# Mutating a nanobody against a Pam3 gp18 domain protein

The target was a cyanophage baseplate Pam3 plug gp18 domain-containing protein: MRINLDKSLIPLKFTLRVLDENFQLHFKEHKMLINDDELNPIFKSRLYLDIYNEDNKLILKNEKLVYGVPVGLYLSRDKNNNTSTDFPNAYIFPFSNDGIEKEVNFDNLNNTVFIEFIERE

The starting binder was a 118-residue nanobody: QVQLVESGGGLVQPGGSLRLSCVDSRSTFDFILMNWYRQAPGKERELVAALALGGFTSYADSVKGRFTISRDNAKNTVYLQMRDLKPEDTAVYYCNLLLASSLRRTPWGQGTQVTVSS

The site combined strands bearing target Tyr91, Phe93, Phe95 and Ile118 with loops carrying Tyr67 to Pro70, Leu73, Tyr74 and Glu101. All structures and binding outcomes here came from prediction rather than experiment. Residues are numbered sequentially along each chain, not by an antibody scheme. Each variant was made from, and compared with, the best design so far, called the template.

## Ile32Val/Ser58Ala

With Ile32Val/Ser58Ala, the binder's predicted engagement with the target was enhanced. In CDR1, the smaller valine kept isoleucine's contacts with target Gly68, Phe93 and Phe95. In CDR2, alanine gave up serine's hydrogen bond to the backbone of target Leu73 but still rested against that residue, suggesting that nonpolar contact was enough. Either mutation could explain the gain, and both entered the template.

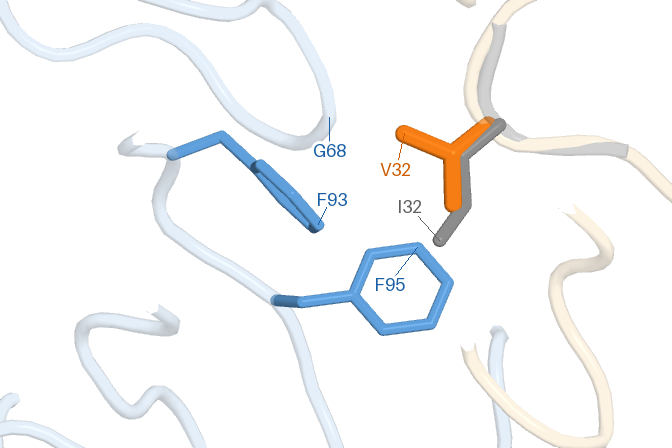
Ile32Val is shown with the old side chain gray, the new one orange, and target Gly68, Phe93 and Phe95 blue. The close-ups each come from a single predicted structure, whose polar contacts are dashed; the text follows the consensus of the predictions, so the two can differ.

## Asn35Arg/Leu53Asn

The Asn35Arg/Leu53Asn variant was predicted to bind far less strongly and could not be placed reliably on the target. Asn35 in CDR1 had only grazed target Tyr91, while Leu53 in CDR2 had lain against target Tyr67 and Gly68. A long, charged arginine may have been hard to accommodate, or asparagine may have replaced leucine's packing poorly.

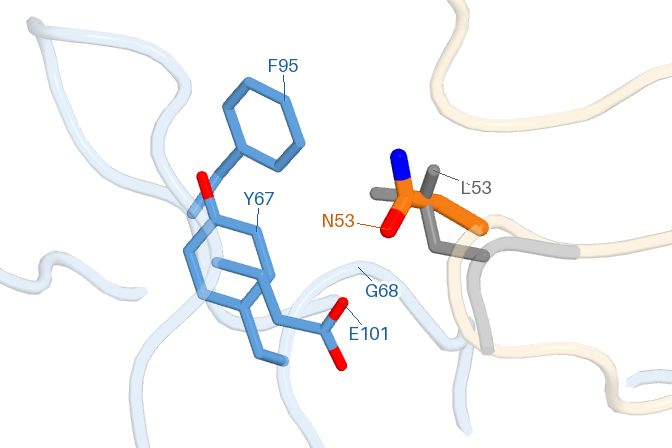
Leu53Asn is shown with target Tyr67, Gly68, Phe95 and Glu101.

## Asn35Thr/Leu53His/Arg105Phe

Carrying Asn35Thr/Leu53His/Arg105Phe, the binder formed a stronger modelled interaction than the template did. His53 kept leucine's contacts and added packing and a hydrogen bond with target Glu101, as a ring bearing polar nitrogens can. In CDR3, Arg105 had touched target Glu121, whereas Phe105 lay against Tyr91 and Ile118, natural partners for an aromatic ring. Thr35, like asparagine, hardly reached target Tyr91.

Elsewhere, binder Ala50 met target Leu73, while binder Phe56 left target Tyr74 and binder Asp61 lost a hydrogen bond to target Ser76. No mutation could be credited alone, and all three were carried forward.

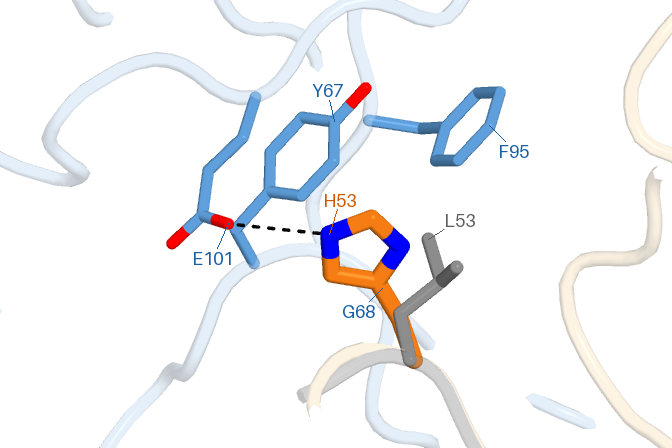
Leu53His is shown with target Tyr67, Gly68, Phe95 and Glu101.

## Leu33Thr/Phe56Gly/Phe105Gln

With Leu33Thr/Phe56Gly/Phe105Gln, the binder was greatly impaired in predicted binding. Leu33 in CDR1 had spanned target Pro70, Leu73 and Tyr91, but threonine reached only Pro70. Glycine at CDR2 position 56 lost target Val69. Gln105 kept target Tyr91 but traded Ile118 for Glu121, hydrogen bonding to its backbone, and binder His53 lost its bond to target Glu101. The loss of nonpolar surface probably outweighed the new polar contact.

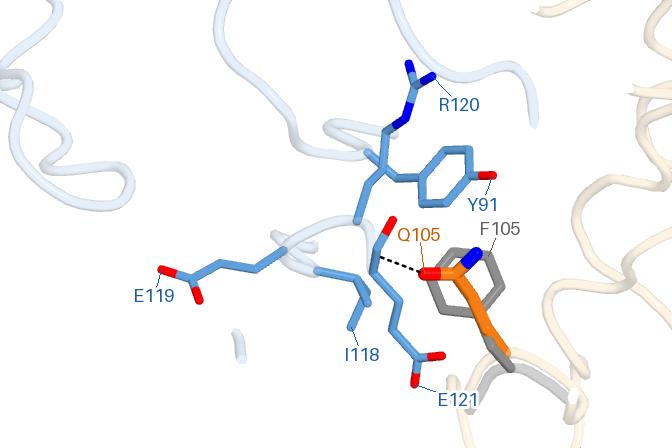
Phe105Gln is shown with target Tyr91, Ile118 and Glu121.

## Thr35Leu/Ala52Leu/Leu98Asp

Here Thr35Leu/Ala52Leu/Leu98Asp sharply lowered predicted binding, leaving no dependable model of the complex. Leu98 in CDR3 had sat against target Phe93 and Ile118, a hydrophobic setting likely to disfavor charged aspartate. Ala52 in CDR2 had skimmed target Gly68, Val69 and Pro70, and Thr35 had brushed target Tyr91, so the larger leucines may also have caused crowding.

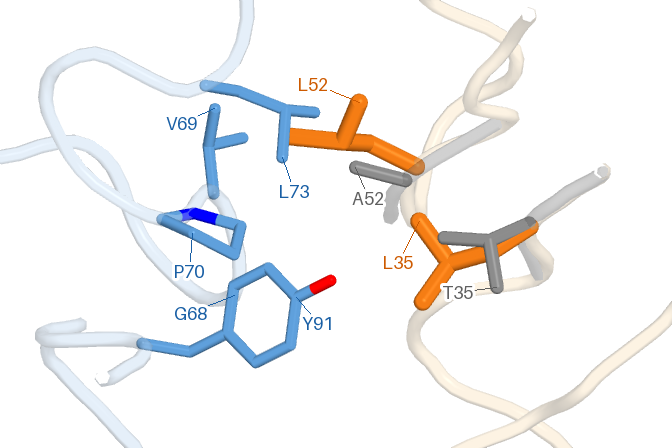
Ala52Leu and Thr35Leu are overlaid on the template's pose, with target Gly68, Val69, Pro70 and Tyr91.

## Leu33Ser/Tyr59Arg

On taking Leu33Ser/Tyr59Arg, the binder was expected to engage the target far more weakly, and no convincing arrangement emerged. Small, polar serine presumably could not replace leucine against target Pro70, Leu73 and Tyr91. Tyr59 in CDR2 had made no consistent contact, so any effect of arginine there remained unexplained.

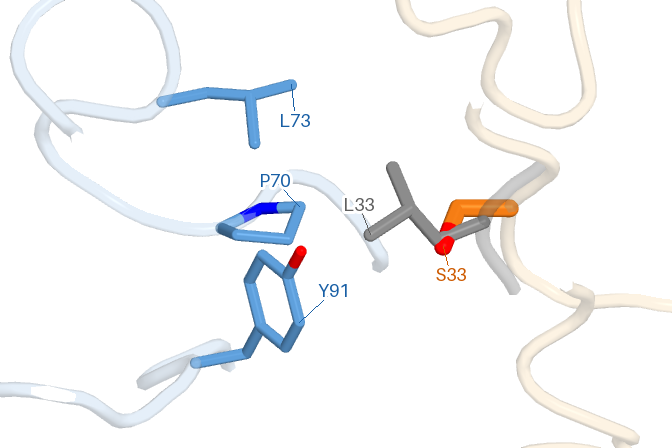
Leu33Ser is overlaid on the template's pose, with target Pro70, Leu73 and Tyr91.

## Val32Ile/His53Ile

The Val32Ile/His53Ile variant was predicted to bind much less strongly. Ile32 kept target Phe93 and Phe95 but lost Gly68. Ile53 touched only target Gly68, giving up Tyr67 and Glu101. Isoleucine's side chain cannot hydrogen bond to glutamate, which plausibly contributed, although the reversion at position 32 may also have mattered.

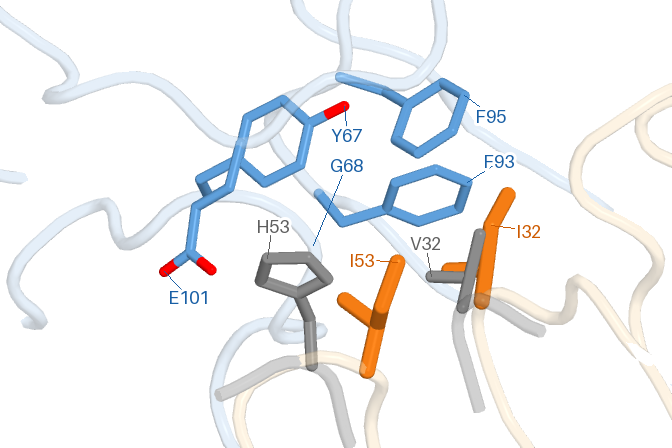
His53Ile and Val32Ile are shown with target Tyr67, Gly68, Phe93, Phe95 and Glu101.

## Phe56Val/Thr106Val

Carrying Phe56Val/Thr106Val, the binder formed a stronger computed interaction than the template did. Val56 met target Val69 as phenylalanine had, suggesting that an aromatic ring was unnecessary there. CDR3 position 106 had no lasting target contact before or after, while framework Trp108 gained one with target Glu121. These modest changes did not clearly explain the improvement. Both mutations joined the template.

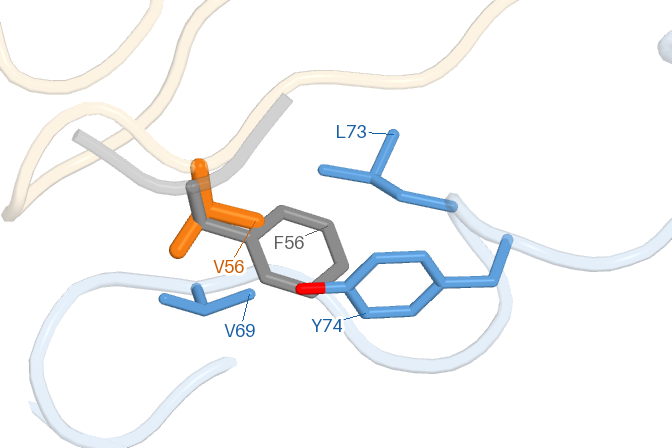
Phe56Val is shown with target Val69, Leu73 and Tyr74.

## Leu33Met/Ala52Phe

With Leu33Met/Ala52Phe, the binder was severely impaired in predicted binding, and its position on the target became uncertain. Leu33 had contacted target Pro70 and Tyr91, and Ala52 had adjoined target Val69. A phenyl ring may have been too bulky beside that loop, and flexible methionine may have fitted less well than leucine.

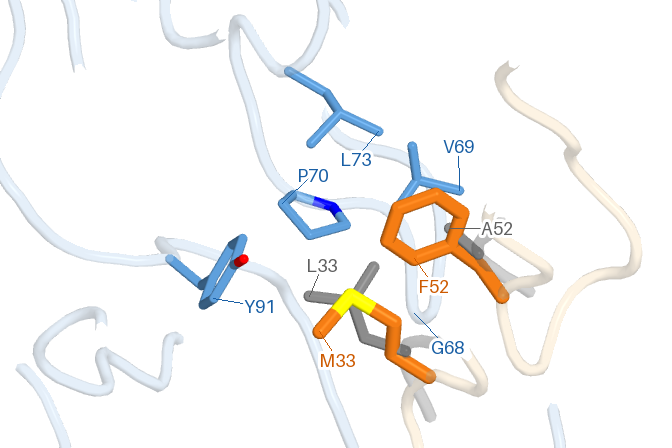
Ala52Phe and Leu33Met are shown with target Val69, Pro70 and Tyr91.

## Val32Leu/Ala52Val/Ala58Val

Here Val32Leu/Ala52Val/Ala58Val greatly lowered computed binding. Leu32 added target Gly68 to its contacts, Val52 added target Pro70, and Val58 kept target Leu73 and Tyr74. However, the binder shifted: its Leu33 lost Pro70, and its His53 lost both packing against Gly68 and the hydrogen bond to Glu101. The extra bulk apparently gained local contacts at the expense of neighboring ones.

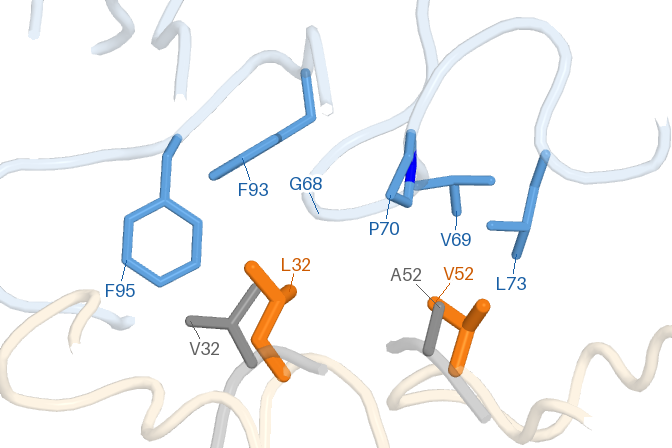
Val32Leu and Ala52Val are shown with target Gly68, Val69, Pro70, Phe93 and Phe95.

## His53Leu/Ala58Ser/Phe105Leu

With His53Leu/Ala58Ser/Phe105Leu, the binder's predicted engagement was impaired. Leu53 stayed against target Tyr67 and Gly68 but lacked histidine's bond to Glu101 and the backbone hydrogen bond with Gly68. Ser58 kept target Leu73 and lost Tyr74. Leu105 retained target Tyr91 and Ile118 while exchanging Glu121 for Arg120. Since much of the packing survived, the missing hydrogen bonds were a plausible cause.

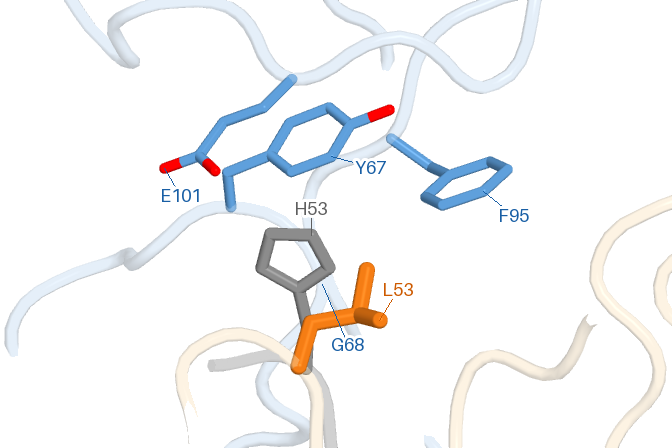
His53Leu is shown with target Tyr67, Gly68, Phe95 and Glu101.

## Val56Ala/Leu103Gly

The Val56Ala/Leu103Gly variant was expected to bind far less strongly and yielded no trustworthy complex. Leu103 in CDR3 had covered target Phe93, Phe95 and Glu116, and Val56 had met target Val69. Both mutations removed hydrophobic surface, and glycine may also have loosened CDR3.

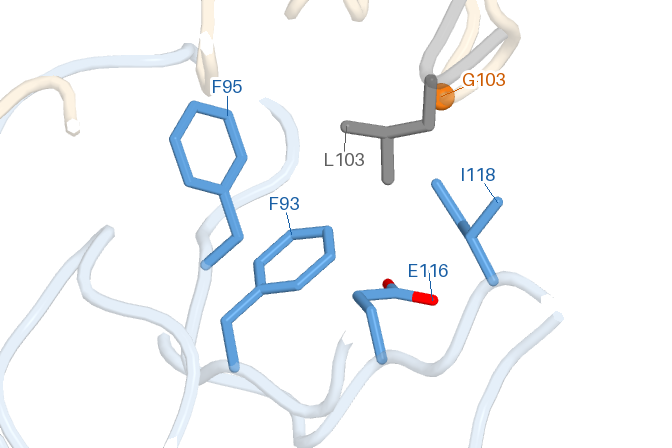
Leu103Gly is shown with target Phe93, Phe95, Glu116 and Ile118.

## Ala50Lys/Tyr59Leu/Leu103Ile

Carrying Ala50Lys/Tyr59Leu/Leu103Ile, the binder formed a far weaker predicted interaction, with no well-defined placement. Lysine brought length and charge to CDR2 where alanine had touched target Leu73, probably a poor match. Isoleucine branches closer to the backbone than leucine and may have fitted target Phe93 and Phe95 less well. Tyr59 had no stable target contact to lose.

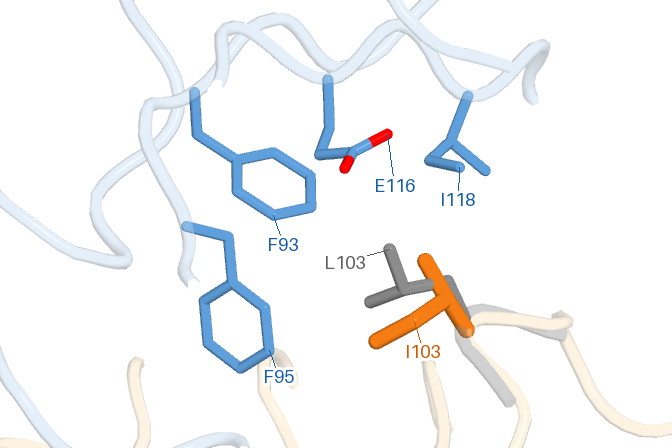
Leu103Ile is overlaid on the template's pose, with target Phe93, Phe95, Glu116 and Ile118.

## Ala52Ser/His53Tyr

With Ala52Ser/His53Tyr, the binder fell below the template in modelled binding. Ser52 only brushed the target loop where alanine had packed against Val69. Tyr53 still contacted target Tyr67, Gly68 and Glu101, but without histidine's hydrogen bonds, suggesting that a ring alone was insufficient. New contacts elsewhere, including binder Ala100 with target Phe95, did not compensate.

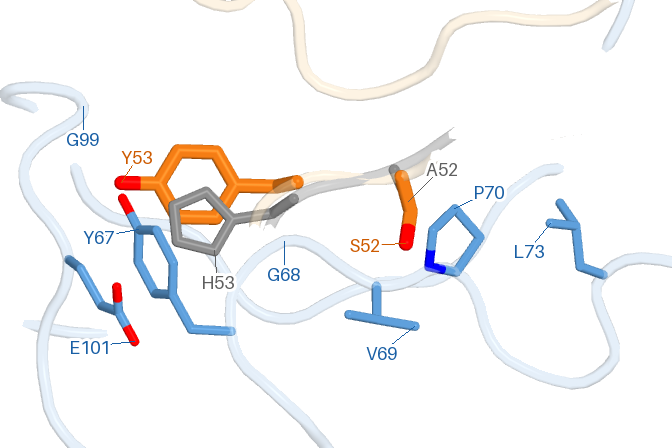
His53Tyr and Ala52Ser are shown with target Tyr67, Gly68, Val69 and Glu101.

## His53Arg/Leu98Val

Here His53Arg/Leu98Val lowered predicted binding. Despite its positive charge, Arg53 did not pair with target Glu101; it lay against Gly68 and Phe95 and hydrogen bonded to the backbone of target Gly99. The shorter Val98 kept target Ile118 but lost Phe93. Either change may have outweighed the new contacts of binder Tyr37 and Phe105 with target Arg120.

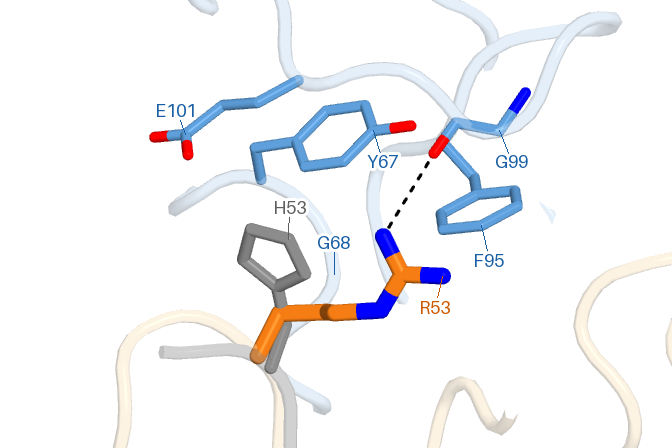
His53Arg is shown with target Gly68, Phe95, Gly99 and Glu101.

## Ala50Met/Ala58Ile

On taking Ala50Met/Ala58Ile, the binder was predicted to engage the target much more weakly. Met50 kept target Leu73 and reached Tyr91, while Ile58 kept Leu73 but lost target Tyr74. Binder Leu33 and Ala52 parted from target Pro70 and Val69, respectively, and framework Tyr37 lost its hydrogen bond to Tyr91. Larger side chains again seemed to disturb their neighbors.

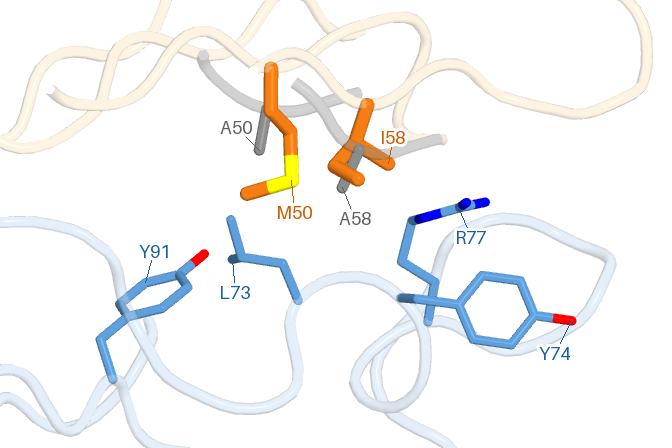
Ala58Ile and Ala50Met are shown with target Leu73, Tyr74, Arg77 and Tyr91.

## Ile32Val/Asn35Thr/Leu53His/Phe56Val/Ser58Ala/Arg105Phe/Thr106Val

The best design was the template established by Phe56Val/Thr106Val. It was predicted to bind far better than the starting nanobody, and its interface was modelled with moderate confidence.

Its sequence was: QVQLVESGGGLVQPGGSLRLSCVDSRSTFDFVLMTWYRQAPGKERELVAALAHGGVTAYADSVKGRFTISRDNAKNTVYLQMRDLKPEDTAVYYCNLLLASSLRFVPWGQGTQVTVSS

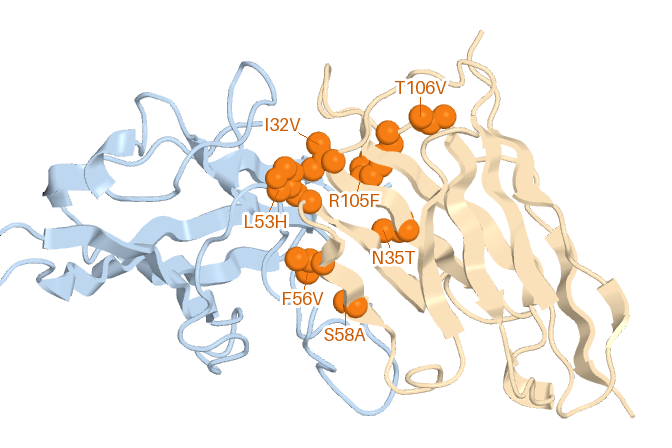
The final complex is shown with the target pale blue, the binder pale orange, and side chains that differ from the start as orange spheres.

## What the predictions favored

Over the target's strands, the predictions favored hydrophobic binder side chains: Val32 and Leu103 against Phe93 and Phe95, Leu98 against Phe93 and Ile118, and Phe105 against Tyr91 and Ile118. Binder Leu33 bridged target Tyr91 and Pro70. Along target Val69, Leu73 and Tyr74, they favored compact nonpolar residues, with alanine at binder positions 50, 52 and 58 and valine at 56.

At binder position 53 they favored histidine, the only residue tried there that was seen to hydrogen bond to target Glu101. Framework Tyr37 and Asp61 supplied further hydrogen bonds, to target Tyr91 and Ser76.

Because mutations were always combined, individual preferences remained inferences. Taken together, the predictions argued against enlarging the CDR2 alanines, shortening the interface leucines, replacing His53, or placing charge against the hydrophobic parts of the site.